# Designing a minibinder for a phage tail assembly chaperone

A phenylalanine sits on a helix of the target, the phage tail assembly chaperone protein (TAC) from Lactobacillaceae, beside a leucine and a glutamate. Nearby, another helix runs from a histidine into a lysine-bearing loop. An 86-residue minibinder lays its fourth helix across this site.

Target sequence: MSKVLGFKSFTLPINGKDEKFSFNMRFSELLDEFVKGTNNGITFEVGLKMVMSKLIMEESPIALRDILLVANHAVGGKLTVKTLNDYFEEDGTDLDALSQMVITNLEETRFTSKVVAAVQKQAAAQ

Starting binder sequence: SPFSEEEVIRRVDALFRESLEREEAVSREEAYAFIEALGGSERAIEIIVEHVRSRMREASGAERLELLFLLFELKEAYEEYLRRHA

Predicted starting complex, target first:
């Protein structure tokens, strides 16, 4: 019955190339640096919760973009903010579907699942 | 150190600005060349890390992410420099 969570990964077709993304250990390291780069007083868990709340509760396309970029660089990708913004603006990009796919992957990833579940429970109670 | 703190800062800021102007992330090869040009100095990387983190504290949104990726690439390039010169 116990679910053994791993690290989710996926690809997206951006500018005619299958770009890779992963919520692996490197993703956690980069995200930790990102959330702590401005405030030495917050923990990783607090920073992750802030980002997840923007994604899930605020439905922020900025949070979605930021998560995707970190996940891309976690596997050696070189996507830029400009490239992701352009991708989001393409007629074929369904941001709601993309957001849900990212949330589902984060729910099923070892390092993020508990925080995501907590934020989702909070959102459902509103 | 053959470069002053001020000169190291000026150079990393130029690298960042140029990458934004051309809309391309700093490549692994470019980051390595940058570290090598500074002599692979431990003092230089320490200055870079502190400076970029300081800029991240004041940046928001897209700029903070781009600074994060620059920091990551330069740190990885420094580690590669150490491996090649071990």
């Amino acid at each position: 019955m116990s679910k053994v969570l791993g690290f989710k990964s996926f690809t997206l077709p951006i500018n005619g190339k299958d770009e890779k993304f992963s919520f692996n250990m490197r993703f956690s390291e980069l995200l930790d640096e990102f959330v702590k780069g401005t405030n030495n007083g917050i923990t990783f868990e607090v920073g992750l919760k802030m980002v997840m709340s923007k994604l899930i509760m605020e439905e922020s396309p900025i949070a979605l973009r930021d998560i995707l970029l970190v996940a891309n660089h976690a596997v050696g990708g070189k996507l830029t903010v400009k490239t992701l913004n352009d991708y989001f603006e393409e007629d074929g990009t369904d941001l709601d579907a993309l957001s849900q796919m990212v949330i589902t992957n984060l729910e099923e990833t070892r390092f993020t699942s508990k925080v995501v579940a907590a934020v989702q429970k909070q959102a459902a109670a509103q | 150190s053959p470069f002053s703190e001020e000169e190291v800062i000026r150079r990393v800021d130029a690298l960042f600005r140029e990458s934004l102007e051309r809309e391309e992330a700093v490549s692994r090869e470019e980051a390595y060349a940058f570290i090598e040009a500074l002599g692979g100095s431990e003092r230089a990387i320490e200055i870079i890390v502190e400076h970029v983190r300081s800029r991240m504290r004041e940046a928001s949104g897209a700029e903070r992410l781009e600074l994060l990726f620059l920091l990551f690439e330069l740190k990885e390039a420094y580690e590669e420099y150490l491996r090649r010169h071990a």

All structures here are modeled, and every effect on binding is a computed estimate that no experiment has tested. Mutations are always in the binder, and each mutant is made from the best design so far.

## Helix 4 and its approaches

Does the Glu23Trp + Ala62Phe mutant retain, exceed or fall short of the starting design's binding? It is predicted to fall far short. Glu23, in a binder loop, originally rests against target Lys82, and Ala62, early in helix 4, against target Val81. With both rings present, the binder has no reliable placement. Crowding is plausible, but either mutation could be responsible.

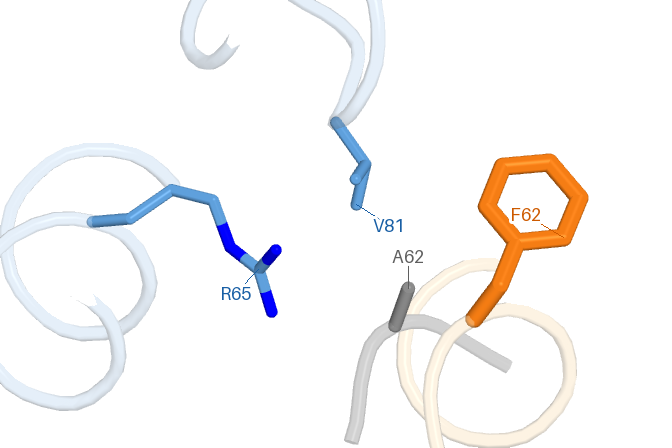
Ala62Phe beside target Arg65 and Val81, with the old side chain gray, the new one orange and target residues blue, as in all close-ups. Only one of the repeated predictions is pictured each time, with dashes for its possible hydrogen bonds; the text goes by what most predictions agree on, which may be fewer bonds.

Relative to the starting design, is Gly61Glu + Phe69Ser a tighter or a looser binder? Much looser, by prediction, and again without a dependable docked arrangement. Binder Gly61, just before helix 4, only grazes target Arg65, whereas binder Phe69 lies against target Leu69, Val70 and His73. Serine probably leaves that largely nonpolar patch uncovered, though the new glutamate may also contribute.

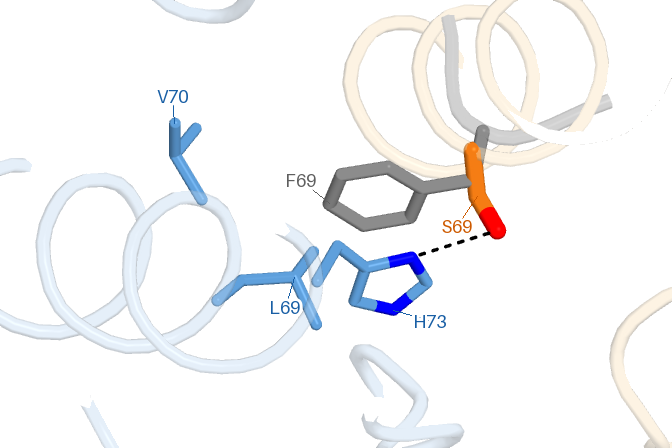
Phe69Ser with target Leu69, Val70 and His73.

Is Gly61Leu likely to strengthen binding? No, it probably weakens it. Leucine reaches target Phe34, where glycine merely brushed target Arg65, so the contacts alone do not explain the loss. The loop may need a backbone shape that glycine adopts more easily.

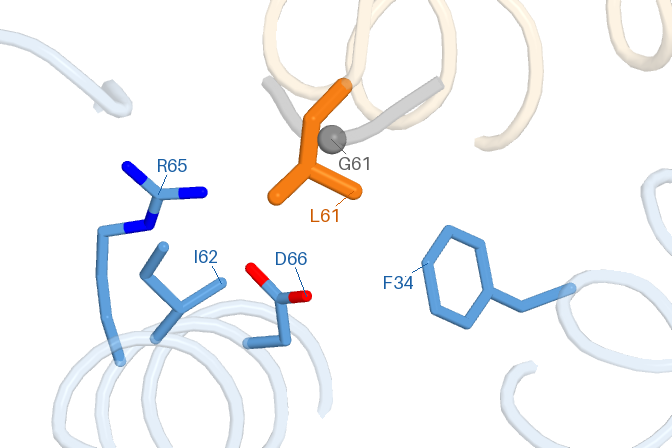
Gly61Leu with target Phe34, Ile62, Arg65 and Asp66.

Does Arg53His + Arg64Glu match, beat or trail the starting design? It trails in predicted binding. On binder helix 3, Arg53's salt bridge with target Glu33 becomes a hydrogen bond from histidine. On helix 4, Glu64 still lies against target Phe34 and Thr38 but lacks arginine's hydrogen bond to Thr38. Binder Met56 gains packing and binder Lys75 pairs with Glu33, yet trading away positive charge near that glutamate may cost more.

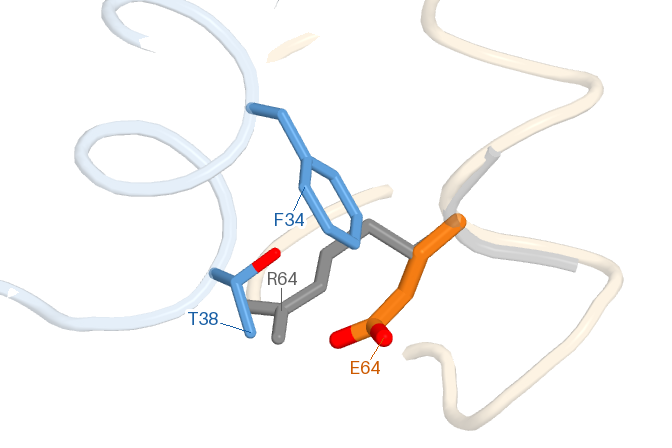
Arg64Glu with target Phe34 and Thr38.

Should Met56His + Ala62Tyr hold the target more tightly or more loosely? More loosely, the prediction says. Position 56, on helix 3, skims the target around Phe34 with either side chain, and Tyr62 meets target Val81 as alanine did. The binder's loop gains contacts with target Lys78 and Lys82, but binder Leu65 leaves Val81, Leu71 leaves Glu33, and Glu73 loses its salt bridge to Lys78. The tyrosine may be nudging helix 4 aside.

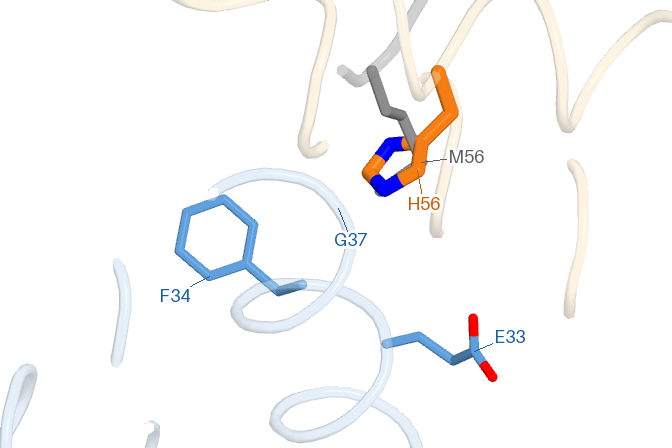
Met56His with target Glu33, Phe34 and Gly37.

## The middle of helix 4 and the neighboring loop

Is Leu68Phe likely to improve binding? Yes, likely. Both side chains, in the middle of helix 4, lie against target Leu30, Glu33 and Phe34, but the broad ring presumably covers that surface more fully. Binder Glu23 also gains a salt bridge to target Lys82, while binder Arg53 loses its bridge to Glu33 and some packing by Arg64 and Leu65 disappears. Phe68 is carried forward.

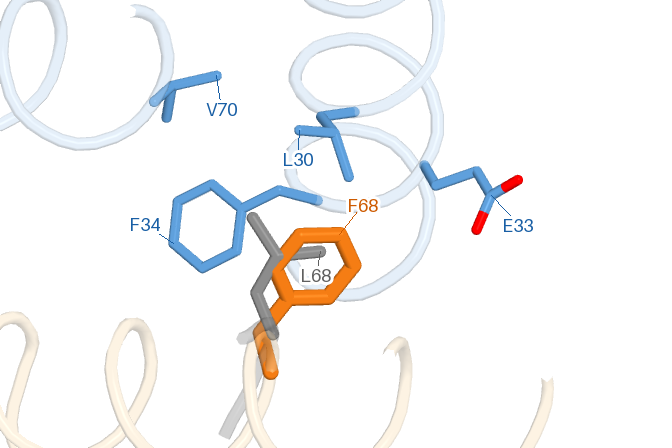
Leu68Phe with target Leu30, Glu33, Phe34 and Val70.

Does Glu66Asp + Phe72Asp retain, exceed or fall short of the binding of the best design so far? It is predicted to exceed it. The shorter acid at binder position 66 keeps the hydrogen bond to target Val81's backbone and the packing against Thr80 and Val81. Further along helix 4, Asp72 exchanges the ring's contacts with target Arg26, Leu30 and Glu33 for a salt bridge to Arg26. That pairing may outweigh repulsion from Glu33, although neither mutation is tested alone. Both stay.

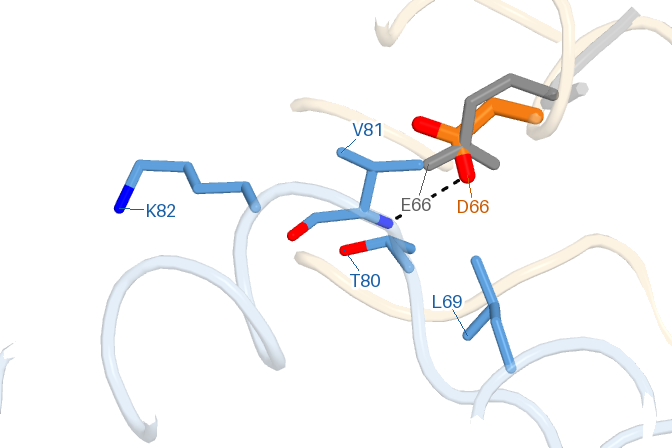
Glu66Asp with target Leu69, Thr80, Val81 and Lys82.

Is the Glu23Asp mutant a tighter or a looser binder? Neither; its predicted affinity is about the same. Shortening this loop residue removes its packing and salt bridge with target Lys82 and leaves it near the like-charged target Asp86. The bridge therefore seems to be worth little. Glu23 remains.

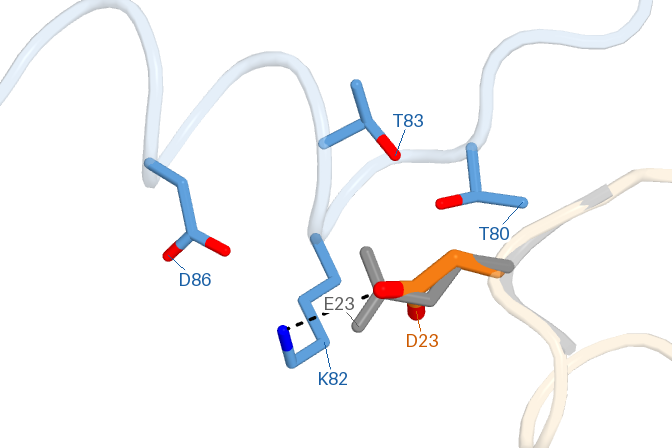
Glu23Asp with target Thr80, Lys82, Thr83 and Asp86.

Is Phe68Leu likely to strengthen binding in this setting? No, it probably weakens it. Leucine still touches target Glu33 and Phe34 but no longer reaches target Leu30. Together with the opposite swap, this suggests that the larger ring spans the patch better, so Phe68 stays.

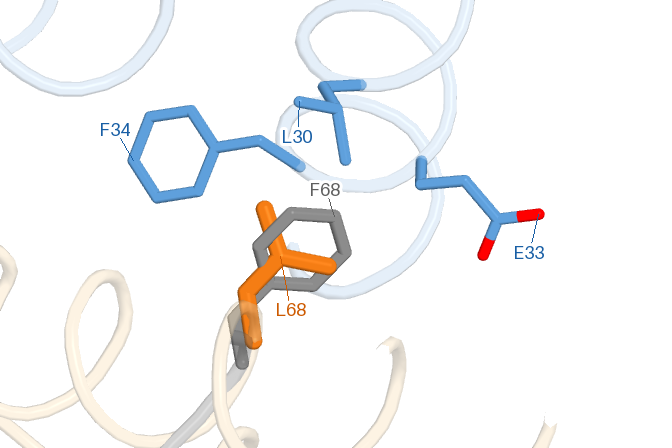
Phe68Leu with target Leu30, Glu33 and Phe34.

Does Leu20Trp + Ser27Asn keep, raise or lower binding? It lowers predicted binding sharply. Leu20, on binder helix 1, just reaches target Thr80, and tryptophan finds no lasting partner. In the loop, Asn27 rests on target Lys78 as serine did, and binder Glu23 gains a backbone hydrogen bond with target Thr83. These modest changes do not explain so large a drop.

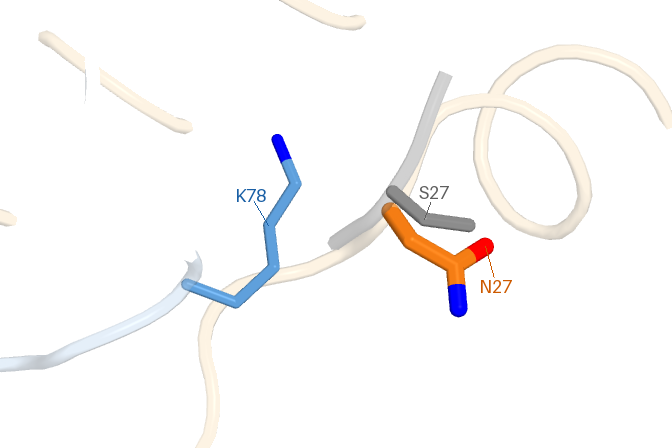
Ser27Asn with target Lys78.

## The flanks of the Val81 and Phe34 patches

Compared with the best design so far, does Ala62Gly bind more tightly or more loosely? More tightly, as modeled. Alanine and glycine both only brush target Arg65 and Val81, and binder Asp66 loses its packing on target Thr80, so no new contact accounts for the gain. A smaller residue may let the start of helix 4 settle better, which would fit the poor showing of the pairs containing Phe62 or Tyr62. Gly62 is kept.

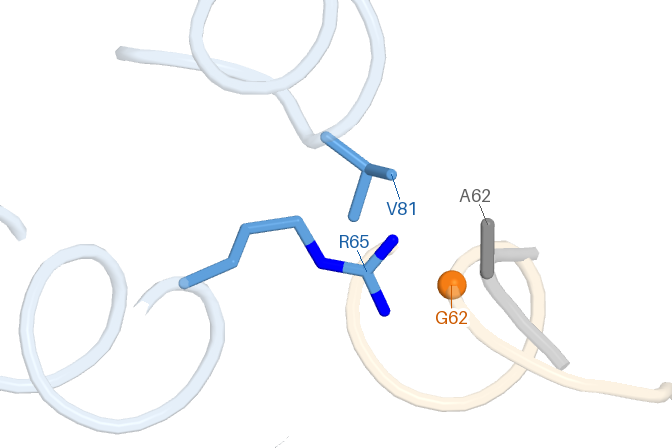
Ala62Gly with target Arg65 and Val81.

Is Asp66Trp + Asp72Trp likely to help binding? No, it probably weakens it greatly, and no convincing complex emerges. The mutant gives up binder Asp66's hydrogen bond to the backbone of target Val81 and binder Asp72's salt bridge to target Arg26. Tryptophan can replace neither acid's chemistry and adds considerable bulk, but the blame cannot be divided between the positions.

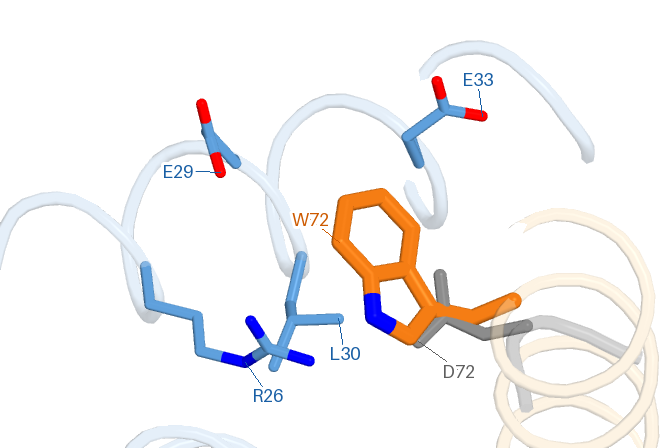
Asp72Trp with target Arg26, Glu29, Leu30 and Glu33.

Does Ala25Ser + Phe68Tyr equal, surpass or fall below the best design so far? Its computed binding falls below it. In the binder's loop, Ser25 keeps the backbone pairing with target Lys78 and adds hydrogen bonds to target His73 and the backbone of Lys78 and Leu79. Tyr68 keeps the ring's packing and adds hydrogen bonds to target Glu33 and the Leu30 backbone. A hydroxyl must shed water to enter an interface, and the new bonds may not repay that cost.

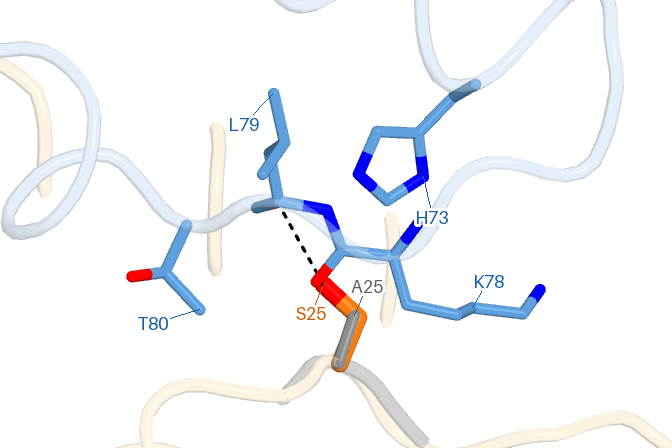
Ala25Ser with target His73, Lys78, Leu79 and Thr80.

Is Glu23Gln a tighter or a looser binder? Neither; modeled affinity roughly matches the best design so far. Glutamine still leans on target Lys82 but trades the salt bridge for a hydrogen bond to target Thr83, and it avoids repulsion from target Asp86. As with aspartate, losing the bridge makes little difference. Glu23 is retained.

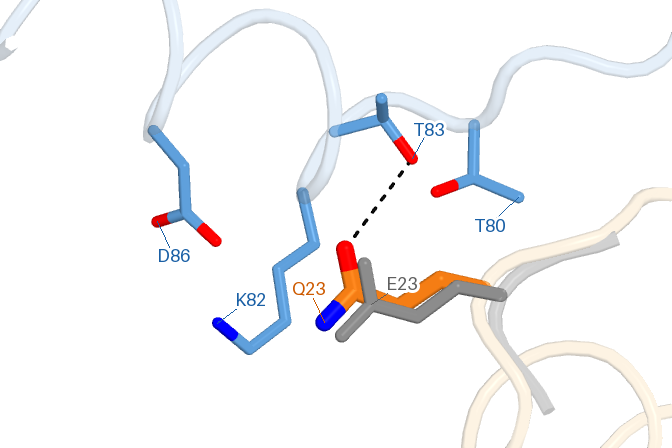
Glu23Gln with target Thr80, Lys82, Thr83 and Asp86.

## Across the face of helix 4

Is Phe69Leu + Glu73Arg likely to strengthen binding? Yes, likely. Binder Leu69 stays against target Leu69 and His73, though it no longer meets Val70. Binder Arg73 gives up glutamate's salt bridge to target Lys78, instead lying along target His73 and Gly76 and hydrogen bonding to His73 and the backbone of His73 and Gly77. Arginine suits the exposed carbonyls at the end of a helix, which may explain part of this shared gain. Binder Glu24 now pairs with Lys78, and binder Asp72 bonds to His73. Both mutations are carried forward.

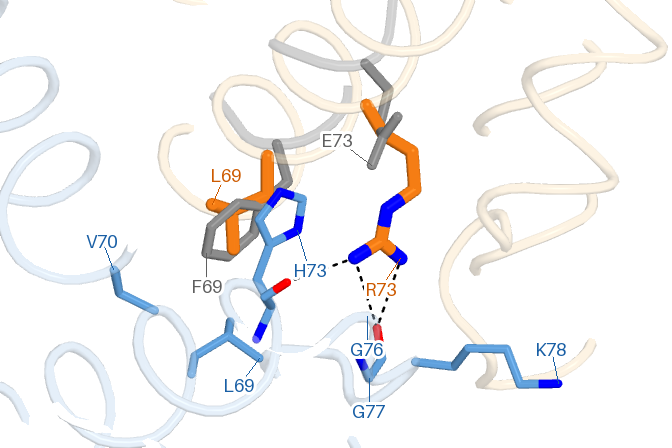
Phe69Leu + Glu73Arg with target Leu69, Val70, His73, Gly76, Gly77 and Lys78.

Does Phe68Lys retain, exceed or fall short of the binding of the best design so far? It is expected to fall short. Lysine forms a salt bridge with target Glu33 and still touches Phe34, but lets go of target Leu30, which binder Leu69 now contacts. Binder Asp72 also loses its links to target Arg26 and His73. A charge pair seems a poor exchange for the ring's nonpolar coverage.

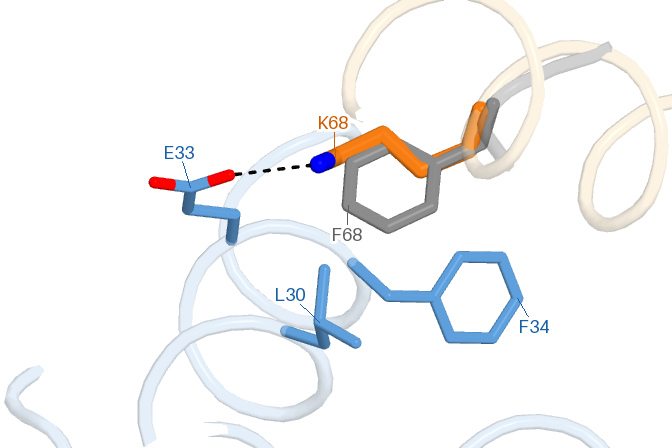
Phe68Lys with target Leu30, Glu33 and Phe34.

Does Arg28Tyr tighten or loosen the complex? Neither, with predicted affinity about level. Arg28, on binder helix 2, only skirts the target from His73 to Gly76, and tyrosine makes no persistent contact. The position appears peripheral, and arginine stays.

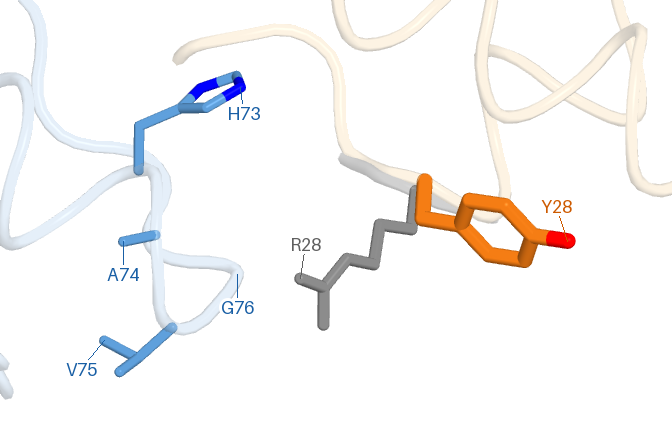
Arg28Tyr with target His73, Ala74, Val75 and Gly76.

Is Lys75Arg likely to improve binding? No, it is probably neutral. On helix 4, lysine hardly reaches target Glu33, while arginine forms a salt bridge with it. Water competes strongly for charges at an interface's edge, which may be why the bridge adds so little. Lys75 is kept.

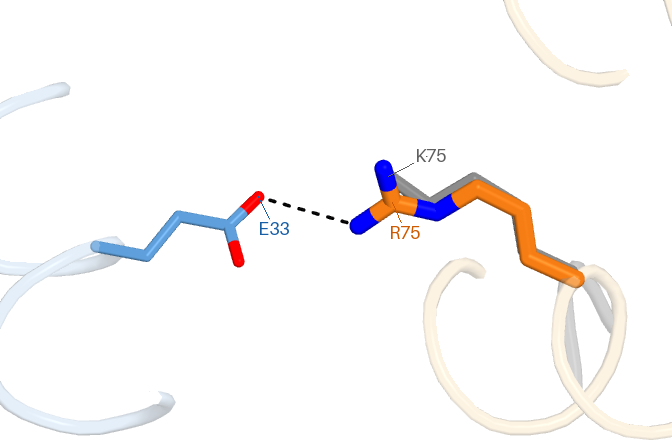
Lys75Arg with target Glu33.

Relative to the best design so far, is Asp66Leu a tighter or a looser binder? Far looser, by prediction, with no trustworthy placement on the target. Binder Asp66 both rests against target Val81 and hydrogen bonds to its backbone. Leucine is of similar size, but its side chain cannot accept a hydrogen bond. That bond appears to be an anchor, consistent with glutamate also serving here and the tryptophan-containing pair faring badly.

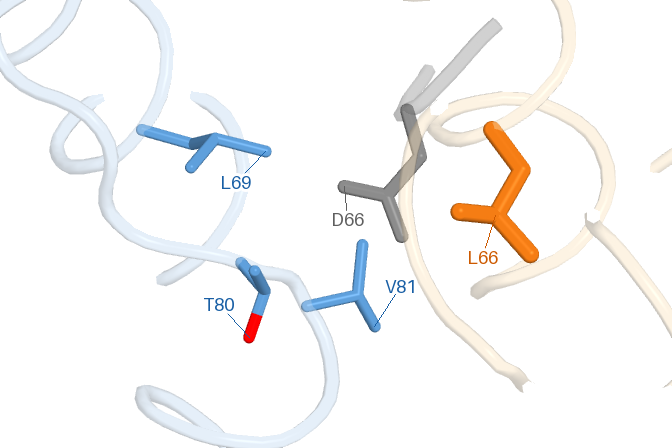
Asp66Leu with target Leu69, Thr80 and Val81.

## What the target wants from a binder

The best design overall carries Ala62Gly + Glu66Asp + Leu68Phe + Phe69Leu + Phe72Asp + Glu73Arg. Its modeled interface is confident, and it is predicted to bind far better than the starting design.

Final binder sequence: SPFSEEEVIRRVDALFRESLEREEAVSREEAYAFIEALGGSERAIEIIVEHVRSRMREASGGERLDLFLLLDRLKEAYEEYLRRHA

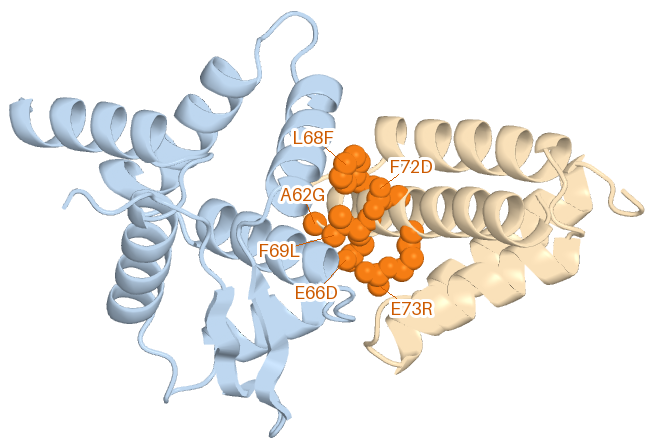
The whole final complex, with the target pale blue, the binder pale orange and side chains that differ from the start shown as orange spheres.

The predictions favor an interface carried by binder helix 4, with a nonpolar center. Phenylalanine at 68 covers target Leu30, Glu33 and Phe34, and a hydrophobic residue at 69 meets target Leu69 and His73. Binder Arg64 and Leu65 add packing around target Phe34, though neither is tested alone.

Around that center, they favor well-placed polar groups: an acid at binder position 66 for the backbone of target Val81, aspartate at 72 for target Arg26, and arginine at 73 for the backbone around target His73 and Gly77. Support for the last two comes from paired mutations. Glycine suits binder positions 61 and 62, and binder Ala25 pairs its backbone with target Lys78. Positions 23, 28 and 75 tolerate the single substitutions tried without gaining from them.

The predictions argue against bulk at the start of helix 4, a nonpolar side chain at 66, leucine or lysine at 68, and counting on an extra hydrogen bond or peripheral salt bridge to improve binding by itself.